Editing a nanobody against an Acinetobacter NlpE OB-domain protein

Our starting design was a 126-residue nanobody that could not be placed on its target with any confidence. That target was an NlpE C-terminal OB domain-containing protein from Acinetobacter, possibly just one domain of it.

The target sequence: MMDTPDTANALDWVGTYQGVLPCHDCSGIDTELELTLDHHFVLKQKILGKSNNNYVNEVKGSFQFLNGSDQMIQLDSSGDSRIYYIGAQFIEMRGDKGQVLDQPESNFKLTKSLE

The starting nanobody: QVQLVESGGGLVQAGDSLRLSCAASGRTESTYSMAWFRQAPGKEREFVAAIQLYSGSTYYADSVRGRFTISKDNAKNTVNLRMNSLKSEDTAIYYCAAPFIAFSEGVPSREAIVYWGQGTQVTVSS

Backbone model:
């Protein structure tokens, strides 16, 4: 049975995404974003490379697909209303109009991990 | 890199109003919220107000609620703090701040702040 686009898209995006996002005065923000089928998220963030800094933050909430898109999601206020683009095996943090944020490459992508 | 520059500080009398502005420049790609902190002499920086830049949701410390208003000016790419009914205890250096990590309950931890401005002095005389 061939999956419909909606069903295939749901199965493709469910999972955990990991990456290190840019940080001006640290080595990076180790970021893990989990998306679940019921449209909830868990976002974990760890500041890397600051002396004596082990700050770890976890927030949970829901997300919604933005109008007219099956590849753009927005977290609720628990996630600062952050917008992500869902690609093949990655997601990418975006600006408030869905615009690409990266400077010369890729710093805002989180790669899907674990089956 | 993000540069945050505050302006609008000065010497005013108790009861006066004052408007601070924070201009953000450089790489702002991870800045989803902005906050104001202040530091009185001999004390640690304390939270004043925060705004989630895309939702517009605002949060205030109890000591300033009802007197201070944080807002975003998209045309100028600034975040403003309007301070009404100023008191002598509002005397402090006011810092614009940008937390990188998300916060869910309105008051960002000082440890979550990645970018700080240089500060602007506000002095309220009696």
């Amino acid at each position: 049975m061939m999956d419909t686009p909606d069903t295939a898209n749901a199965l493709d995006w469910v999972g955990t995404y990991q990456g290190v996002l840019p940080c001006h005065d640290c080595s990076g923000i180790d970021t893990e974003l989990e998306l679940t089928l019921d449209h909830h998220f868990v976002l974990k963030q760890k500041i890397l490379g600051k002396s004596n800094n082990n700050y770890v933050n976890e927030v949970k909430g829901s997300f919604q697909f933005l109008n007219g898109s099956d590849q753009m999601i927005q977290l609720d206020s628990s996630g600062d209303s952050r917008i992500y683009y869902i690609g093949a095996q990655f997601i990418e943090m975006r600006g408030d109009k869905g615009q690409v944020l990266d400077q010369p490459e890729s710093n805002f992508k989180l790669t899907k991990s674990l089956e | 890199q993000v540069q945050l520059v505050e302006s609008g500080g000065g010497l005013v009398q108790a009861g006066d109003s004052l408007r601070l502005s924070c201009a953000a420049s450089g790489r702002t790609e991870s800045t989803y919220s902005m906050a104001w902190f202040r530091q009185a002499p001999g004390k640690e920086r304390e939270f004043v107000a925060a705004i989630q830049l895309y939702s517009g949701s605002t949060y205030y410390a109890d000591s300033v609620r009802g007197r201070f208003t944080i807002s975003k000016d998209n045309a100028k790419n600034t975040v403003n703090l309007r301070m009404n009914s100023l008191k002598s205890e509002d005397t402090a250096i006011y810092y614009c701040a940008a937390p990188f990590i998300a916060f869910s309950e309105g008051v960002p931890s000082r440890e979550a702040i990645v970018y700080w401005g240089q500060g602007t002095q506000v002095t309220v005389s009696s």

Every structure and binding outcome here came from computational prediction, and none was measured in the laboratory. Residues are numbered sequentially along each chain, not by an antibody scheme. Each design was made from the best so far, which we will call the working design, and compared with it.

1. We begin in the nanobody's CDR1 with E29F, for which computed binding went down. An acid became an aromatic ring, but neither version had a reliable pose, so no contacts could explain the loss. The starting sequence remained the working design.

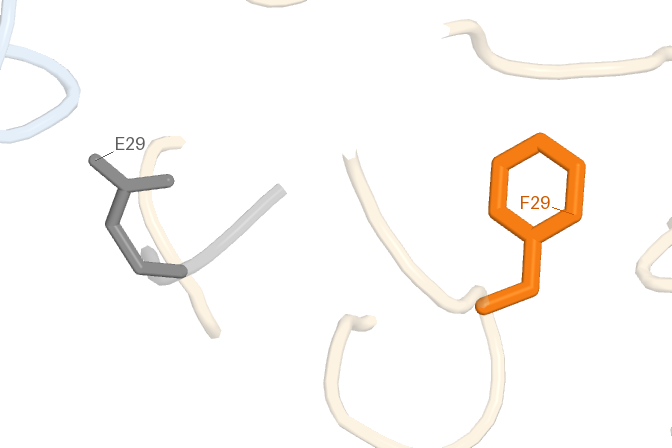
E29F, with the old binder laid onto the new pose, the old side chain gray and the new one orange; target residues, blue in these close-ups, are too distant to be drawn here. In every panel, a dashed line is a polar contact in that particular model; only those that persist from model to model count as bonds in the text.

2. E111F, the same exchange in CDR3, was predicted to impair binding. It removed a charge and added hydrophobic bulk without settling where the nanobody sat, and E111 stayed.

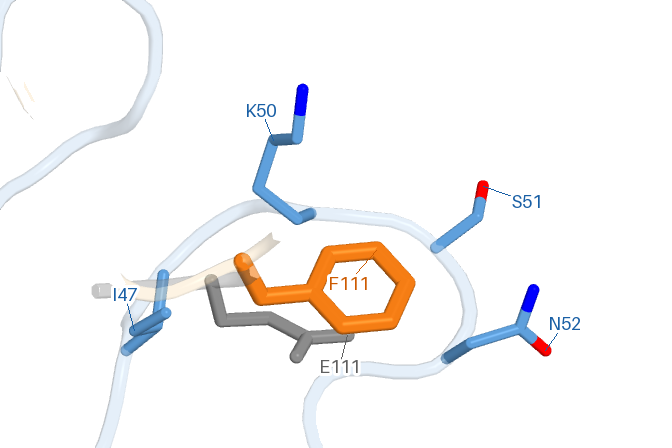
E111F near target I47, K50, S51 and N52, with the old binder laid onto the new pose.

3. With S55H/F103R, predicted affinity was lower. CDR2 gained a larger polar side chain and CDR3 traded a ring for a positive charge. The placement was still uncertain, neither edit could be blamed alone, and both were dropped.

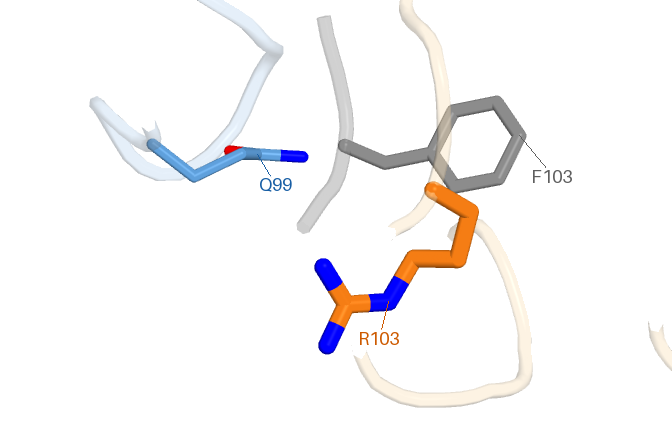
F103R near target Q99, with the old binder laid onto the new pose.

4. Next came A102H/F103V, and computed binding went down. This enlarged one CDR3 side chain and shrank its neighbour, with no trustworthy contacts to tell us which mattered. Neither was kept.

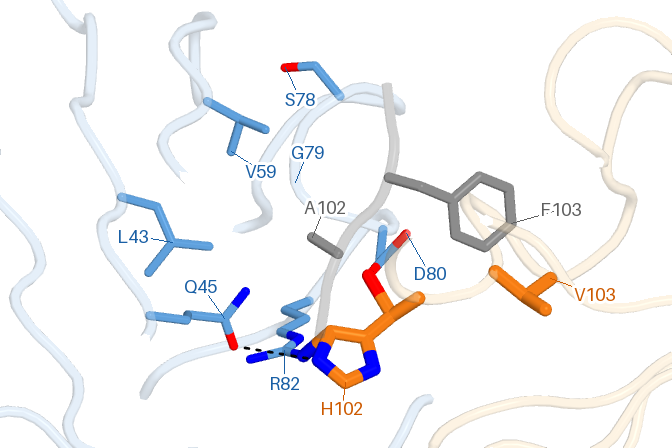
A102H/F103V with target L43, Q45, V59, S78, G79, D80 and R82.

5. Y32R/S109T was predicted to impair binding. A CDR1 aromatic became a flexible cation, and a CDR3 serine gained a methyl group. The pose remained unresolved, as did the cause, and the pair was set aside.

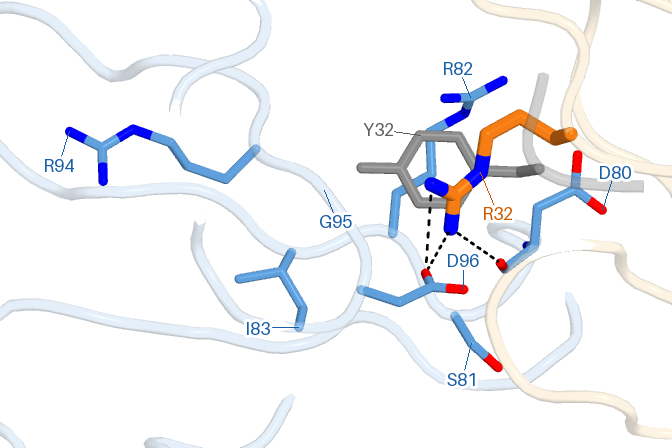
Y32R with target D80 to I83 and R94 to D96.

6. For Q52M, in CDR2, predicted affinity was lower. Replacing a polar amide with a nonpolar chain of similar length produced no dependable interface to interpret. We were left with the starting sequence.

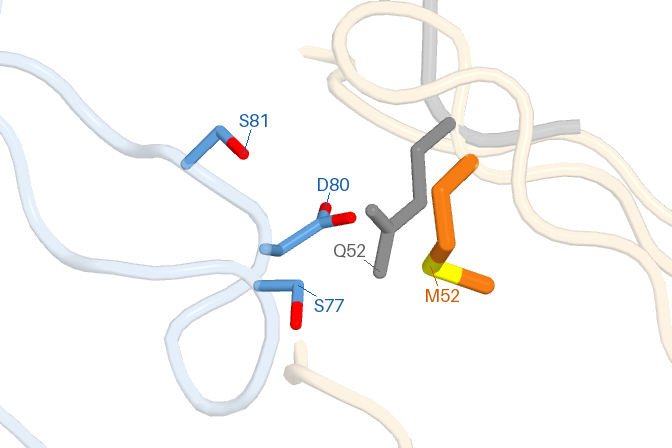
Q52M with target S77, D80 and S81.

7. With V114S, in CDR3, computed binding went up. For the first time the nanobody had a credible pose, in which S114 only grazed target C23, H24, D25 and K50. A small hydroxyl may have suited this largely polar patch better than a branched hydrocarbon, though such light contact hardly explained the whole change. This became the working design.

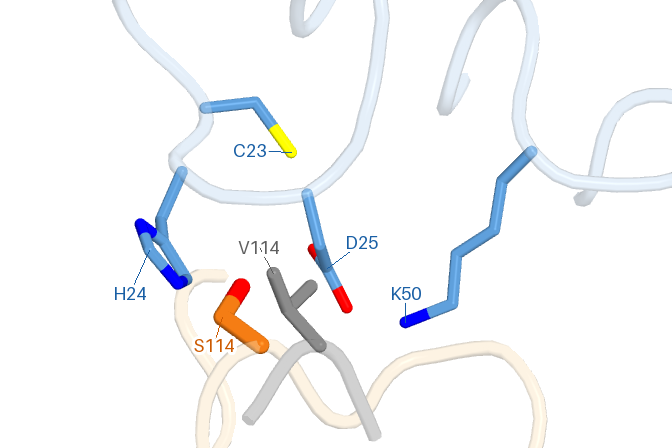
V114S with target C23, H24, D25 and K50.

8. Y32G/A112P sent computed binding sharply down. In the working design, binder Y32 had rested against target D80, S81, R82 and D96 and hydrogen-bonded to the backbone of I83, R94 and G95, while binder A112 lay against target Y55. After the edits, the pose was no longer reliable. Glycine removed a well-surrounded ring, and proline restricted the CDR3 backbone. Either could have been responsible, and both were discarded.

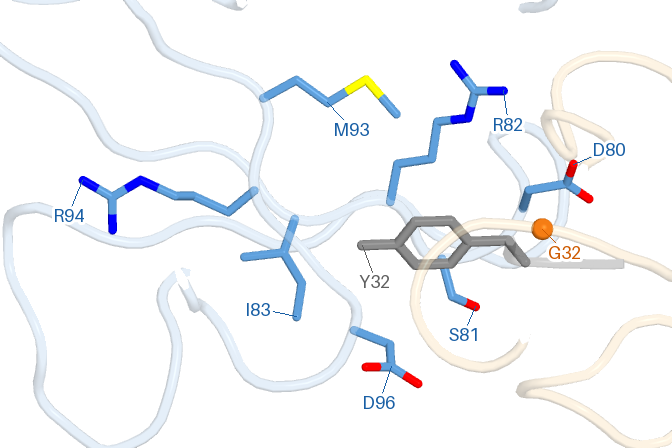
Y32G among target D80 to I83, M93, R94 and D96, with the variant laid onto the earlier design's pose.

9. Q52K/I113F was predicted to improve binding. Binder Q52 had hydrogen-bonded to target D80 and to the backbone of target S77. Lysine kept the backbone bond, lay against D80 and formed a salt bridge with it. Binder position 113 held the same backbone hydrogen bond to target K50 with either side chain. Elsewhere, binder S55 gained a hydrogen bond to target S77 and the binder A102 backbone gained one to target N57, while binder Y32 lost its bond to target I83. The charge pairing was a plausible source of the gain, but neither edit was tested alone. Both were carried forward.

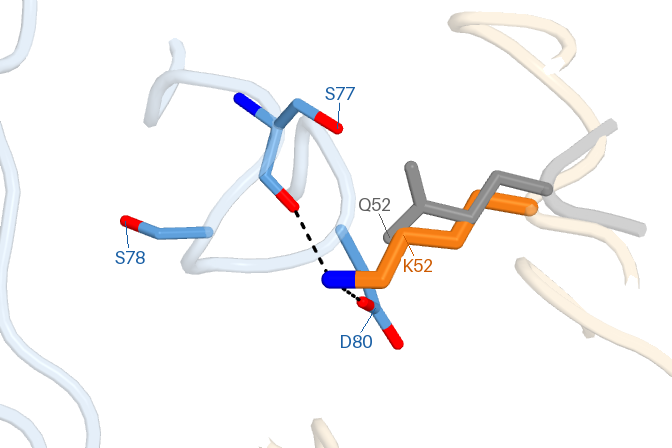
Q52K with target S77, S78 and D80.

10. With A112I/S114R, predicted affinity was far lower. Binder A112 had sat against target Y55, and binder S114 by now hydrogen-bonded to target D25. With both enlarged, the nanobody could no longer be placed reliably. You might have expected arginine to suit a nearby aspartate, but there may have been too little room at one or both positions. The working design was unchanged.

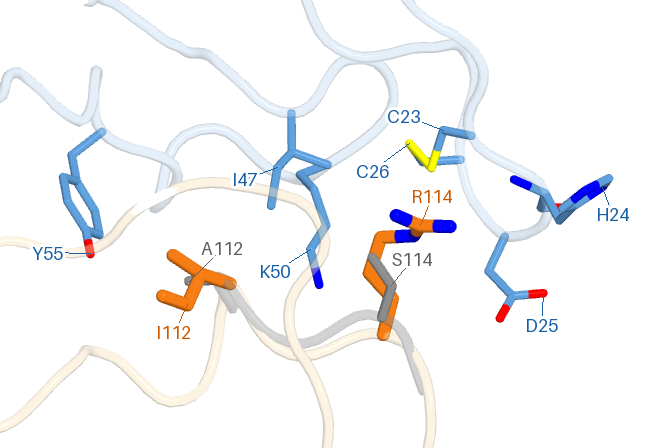
A112I/S114R with target C23 to C26, I47, K50 and Y55.

11. F100D, in CDR3, made computed binding go up. The phenylalanine had contacted target I29, and its backbone had hydrogen-bonded to target R82. Aspartate kept the I29 contact, lost the R82 bond and formed a hydrogen bond to the backbone of target H24. Binder S57 also gained one to target S77. These polar contacts apparently outweighed the cost of placing a negative charge close to target D25. The edit joined the working design.

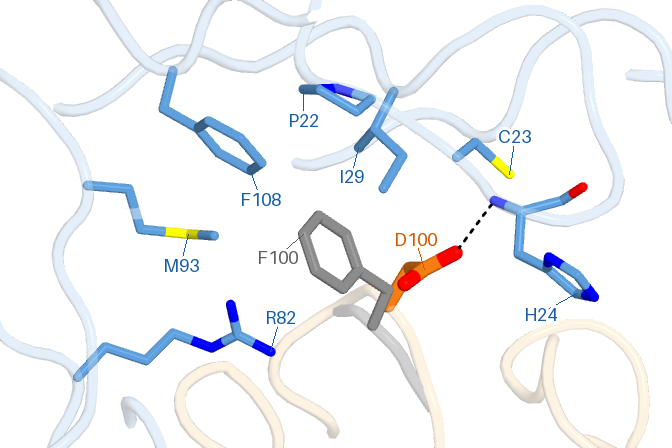
F100D with target P22, C23, H24, I29, R82, M93 and F108.

12. At the same position, D100H left predicted affinity essentially unchanged. Histidine kept the contact with target I29 and the bond to the H24 backbone. It also removed the like-charge pairing, leaned on target C23 and H24, and restored the backbone bond to target R82, all for no clear gain. Aspartate and histidine shared the H24 hydrogen bond that phenylalanine lacked, which suggested that this bond mattered more than charge. D100 stayed.

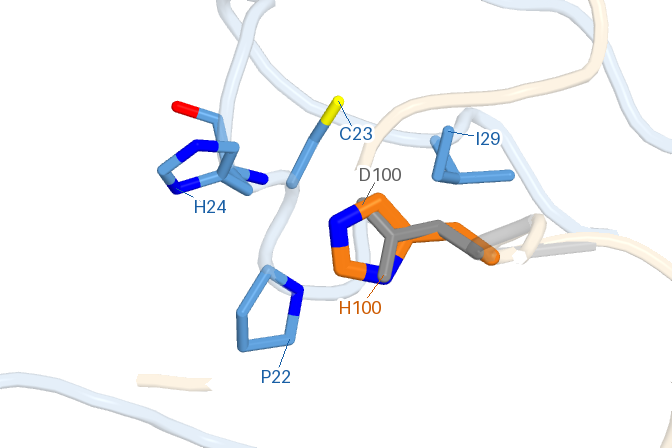
D100H with target P22, C23, H24 and I29.

13. For Y32F/I101V, predicted affinity was higher. Binder F32 still rested against target D80, S81, R82 and D96, but without a hydroxyl it lost the hydrogen bonds to the backbone of target R94, G95 and D96. Binder V101 kept isoleucine's contacts with target I29, Q45 and I47 and its backbone bond to R82, but no longer reached Y55. Binder S104 also lost a hydrogen bond to target N57. Contacts were only lost, so they did not explain the gain, though the tyrosine hydroxyl was evidently dispensable in this pairing. Both edits were kept.

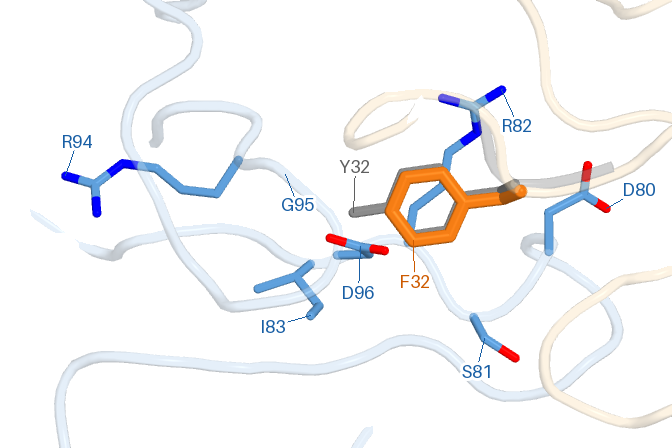
Y32F with target D80 to I83 and R94 to D96.

14. S30R/F103R was predicted to impair binding severely. Binder S30 had touched target L101; R30 kept that contact, bonded to the L101 backbone and reached target F108. Binder F103 had only brushed target N57, V59, S78 and D80, whereas R103 lay against target I29, I47 and Y55, with a backbone bond to R82. The pose had shifted. The binder S104 backbone gained a bond to target Q45, but binder E29 lost its backbone bond with target D96 and its contact with Q99, and binder F32 came away from D96. Putting a charge on the hydrophobic patch that binder V101 had used, and loosening CDR1, may have cost more than the new contacts returned. The two edits were not separated, and neither was kept.

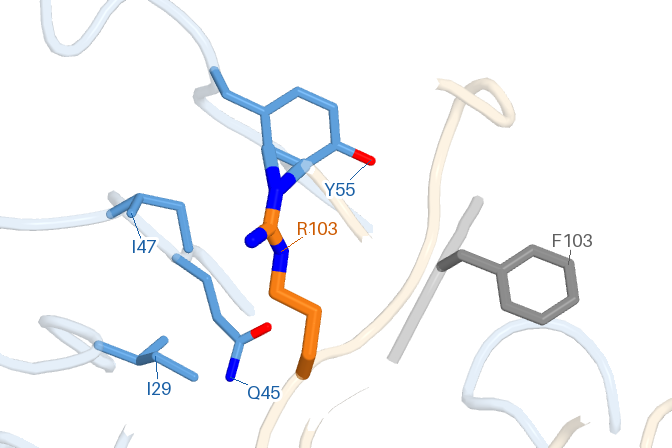
F103R with target I29, Q45, I47 and Y55, with the old binder laid onto the new pose.

15. With Y115L, at the end of CDR3, computed binding went down. Both side chains lay against target H24, so the contact changes were elsewhere. Binder F32 picked up target M93 and binder D100 picked up target C23, but binder E29 lost its hold on target D96 and Q99, and binder S30 left target L101. Perhaps the flat ring against histidine had helped orient the nanobody so that CDR1 stayed seated. Y115 was retained.

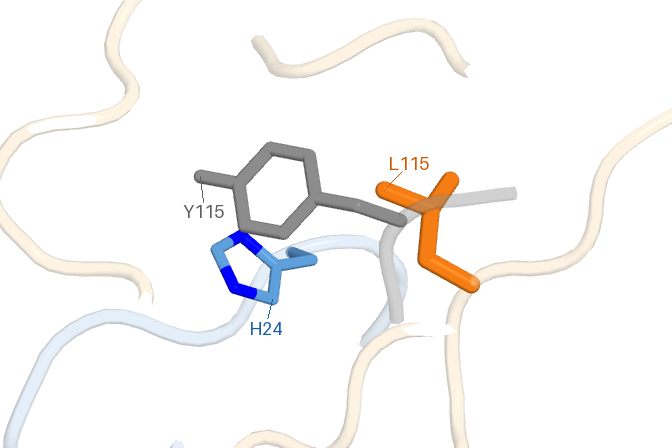
Y115L with target H24.

The best design overall was therefore design 13, carrying Y32F/Q52K/F100D/I101V/I113F/V114S. Its predicted affinity was far higher than that of the start, and its interface was modelled with confidence.

Its sequence: QVQLVESGGGLVQAGDSLRLSCAASGRTESTFSMAWFRQAPGKEREFVAAIKLYSGSTYYADSVRGRFTISKDNAKNTVNLRMNSLKSEDTAIYYCAAPDVAFSEGVPSREAFSYWGQGTQVTVSS

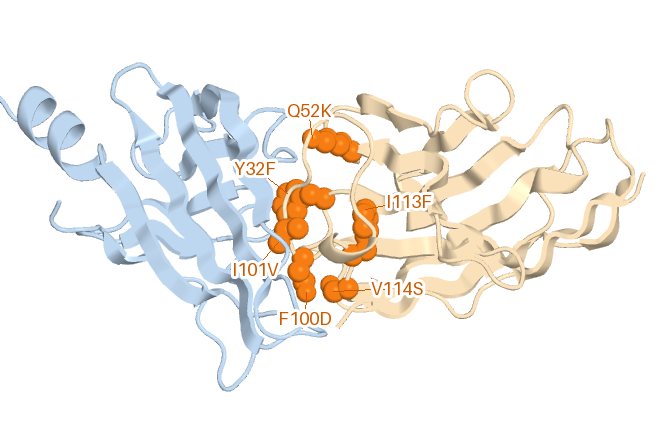
The final complex, with the target pale blue, the binder pale orange and the side chains that differ from the start as orange spheres.

So what did this target want? Around its S77 to R82 loop, the predictions favored an aromatic ring at binder position 32, with no need for a hydroxyl, and a lysine at 52 to pair with target D80, although both arrived alongside other edits. Binder serines 33, 55 and 57 supplied hydrogen bonds to that loop, while binder Y54, E29 and S30 engaged the nearby target stretch from D96 to L101.

In CDR3, the predictions favored a polar side chain at 100 able to bond to the target H24 backbone, and a compact hydrophobic one at 101 against target I29 and I47. They also favored small residues at 112 and 114, and tyrosine over leucine at 115. Binder positions 111 and 113 held target K50 through their backbones.

What they disfavored was stripping the ring from 32 while putting proline at 112, enlarging 112 and 114 together, and placing arginines at 30 and 103. Every design that replaced binder F103 had lower predicted affinity, though each carried a second edit. So did both designs that pulled binder E29 away from target D96 and Q99, despite the contacts they gained elsewhere.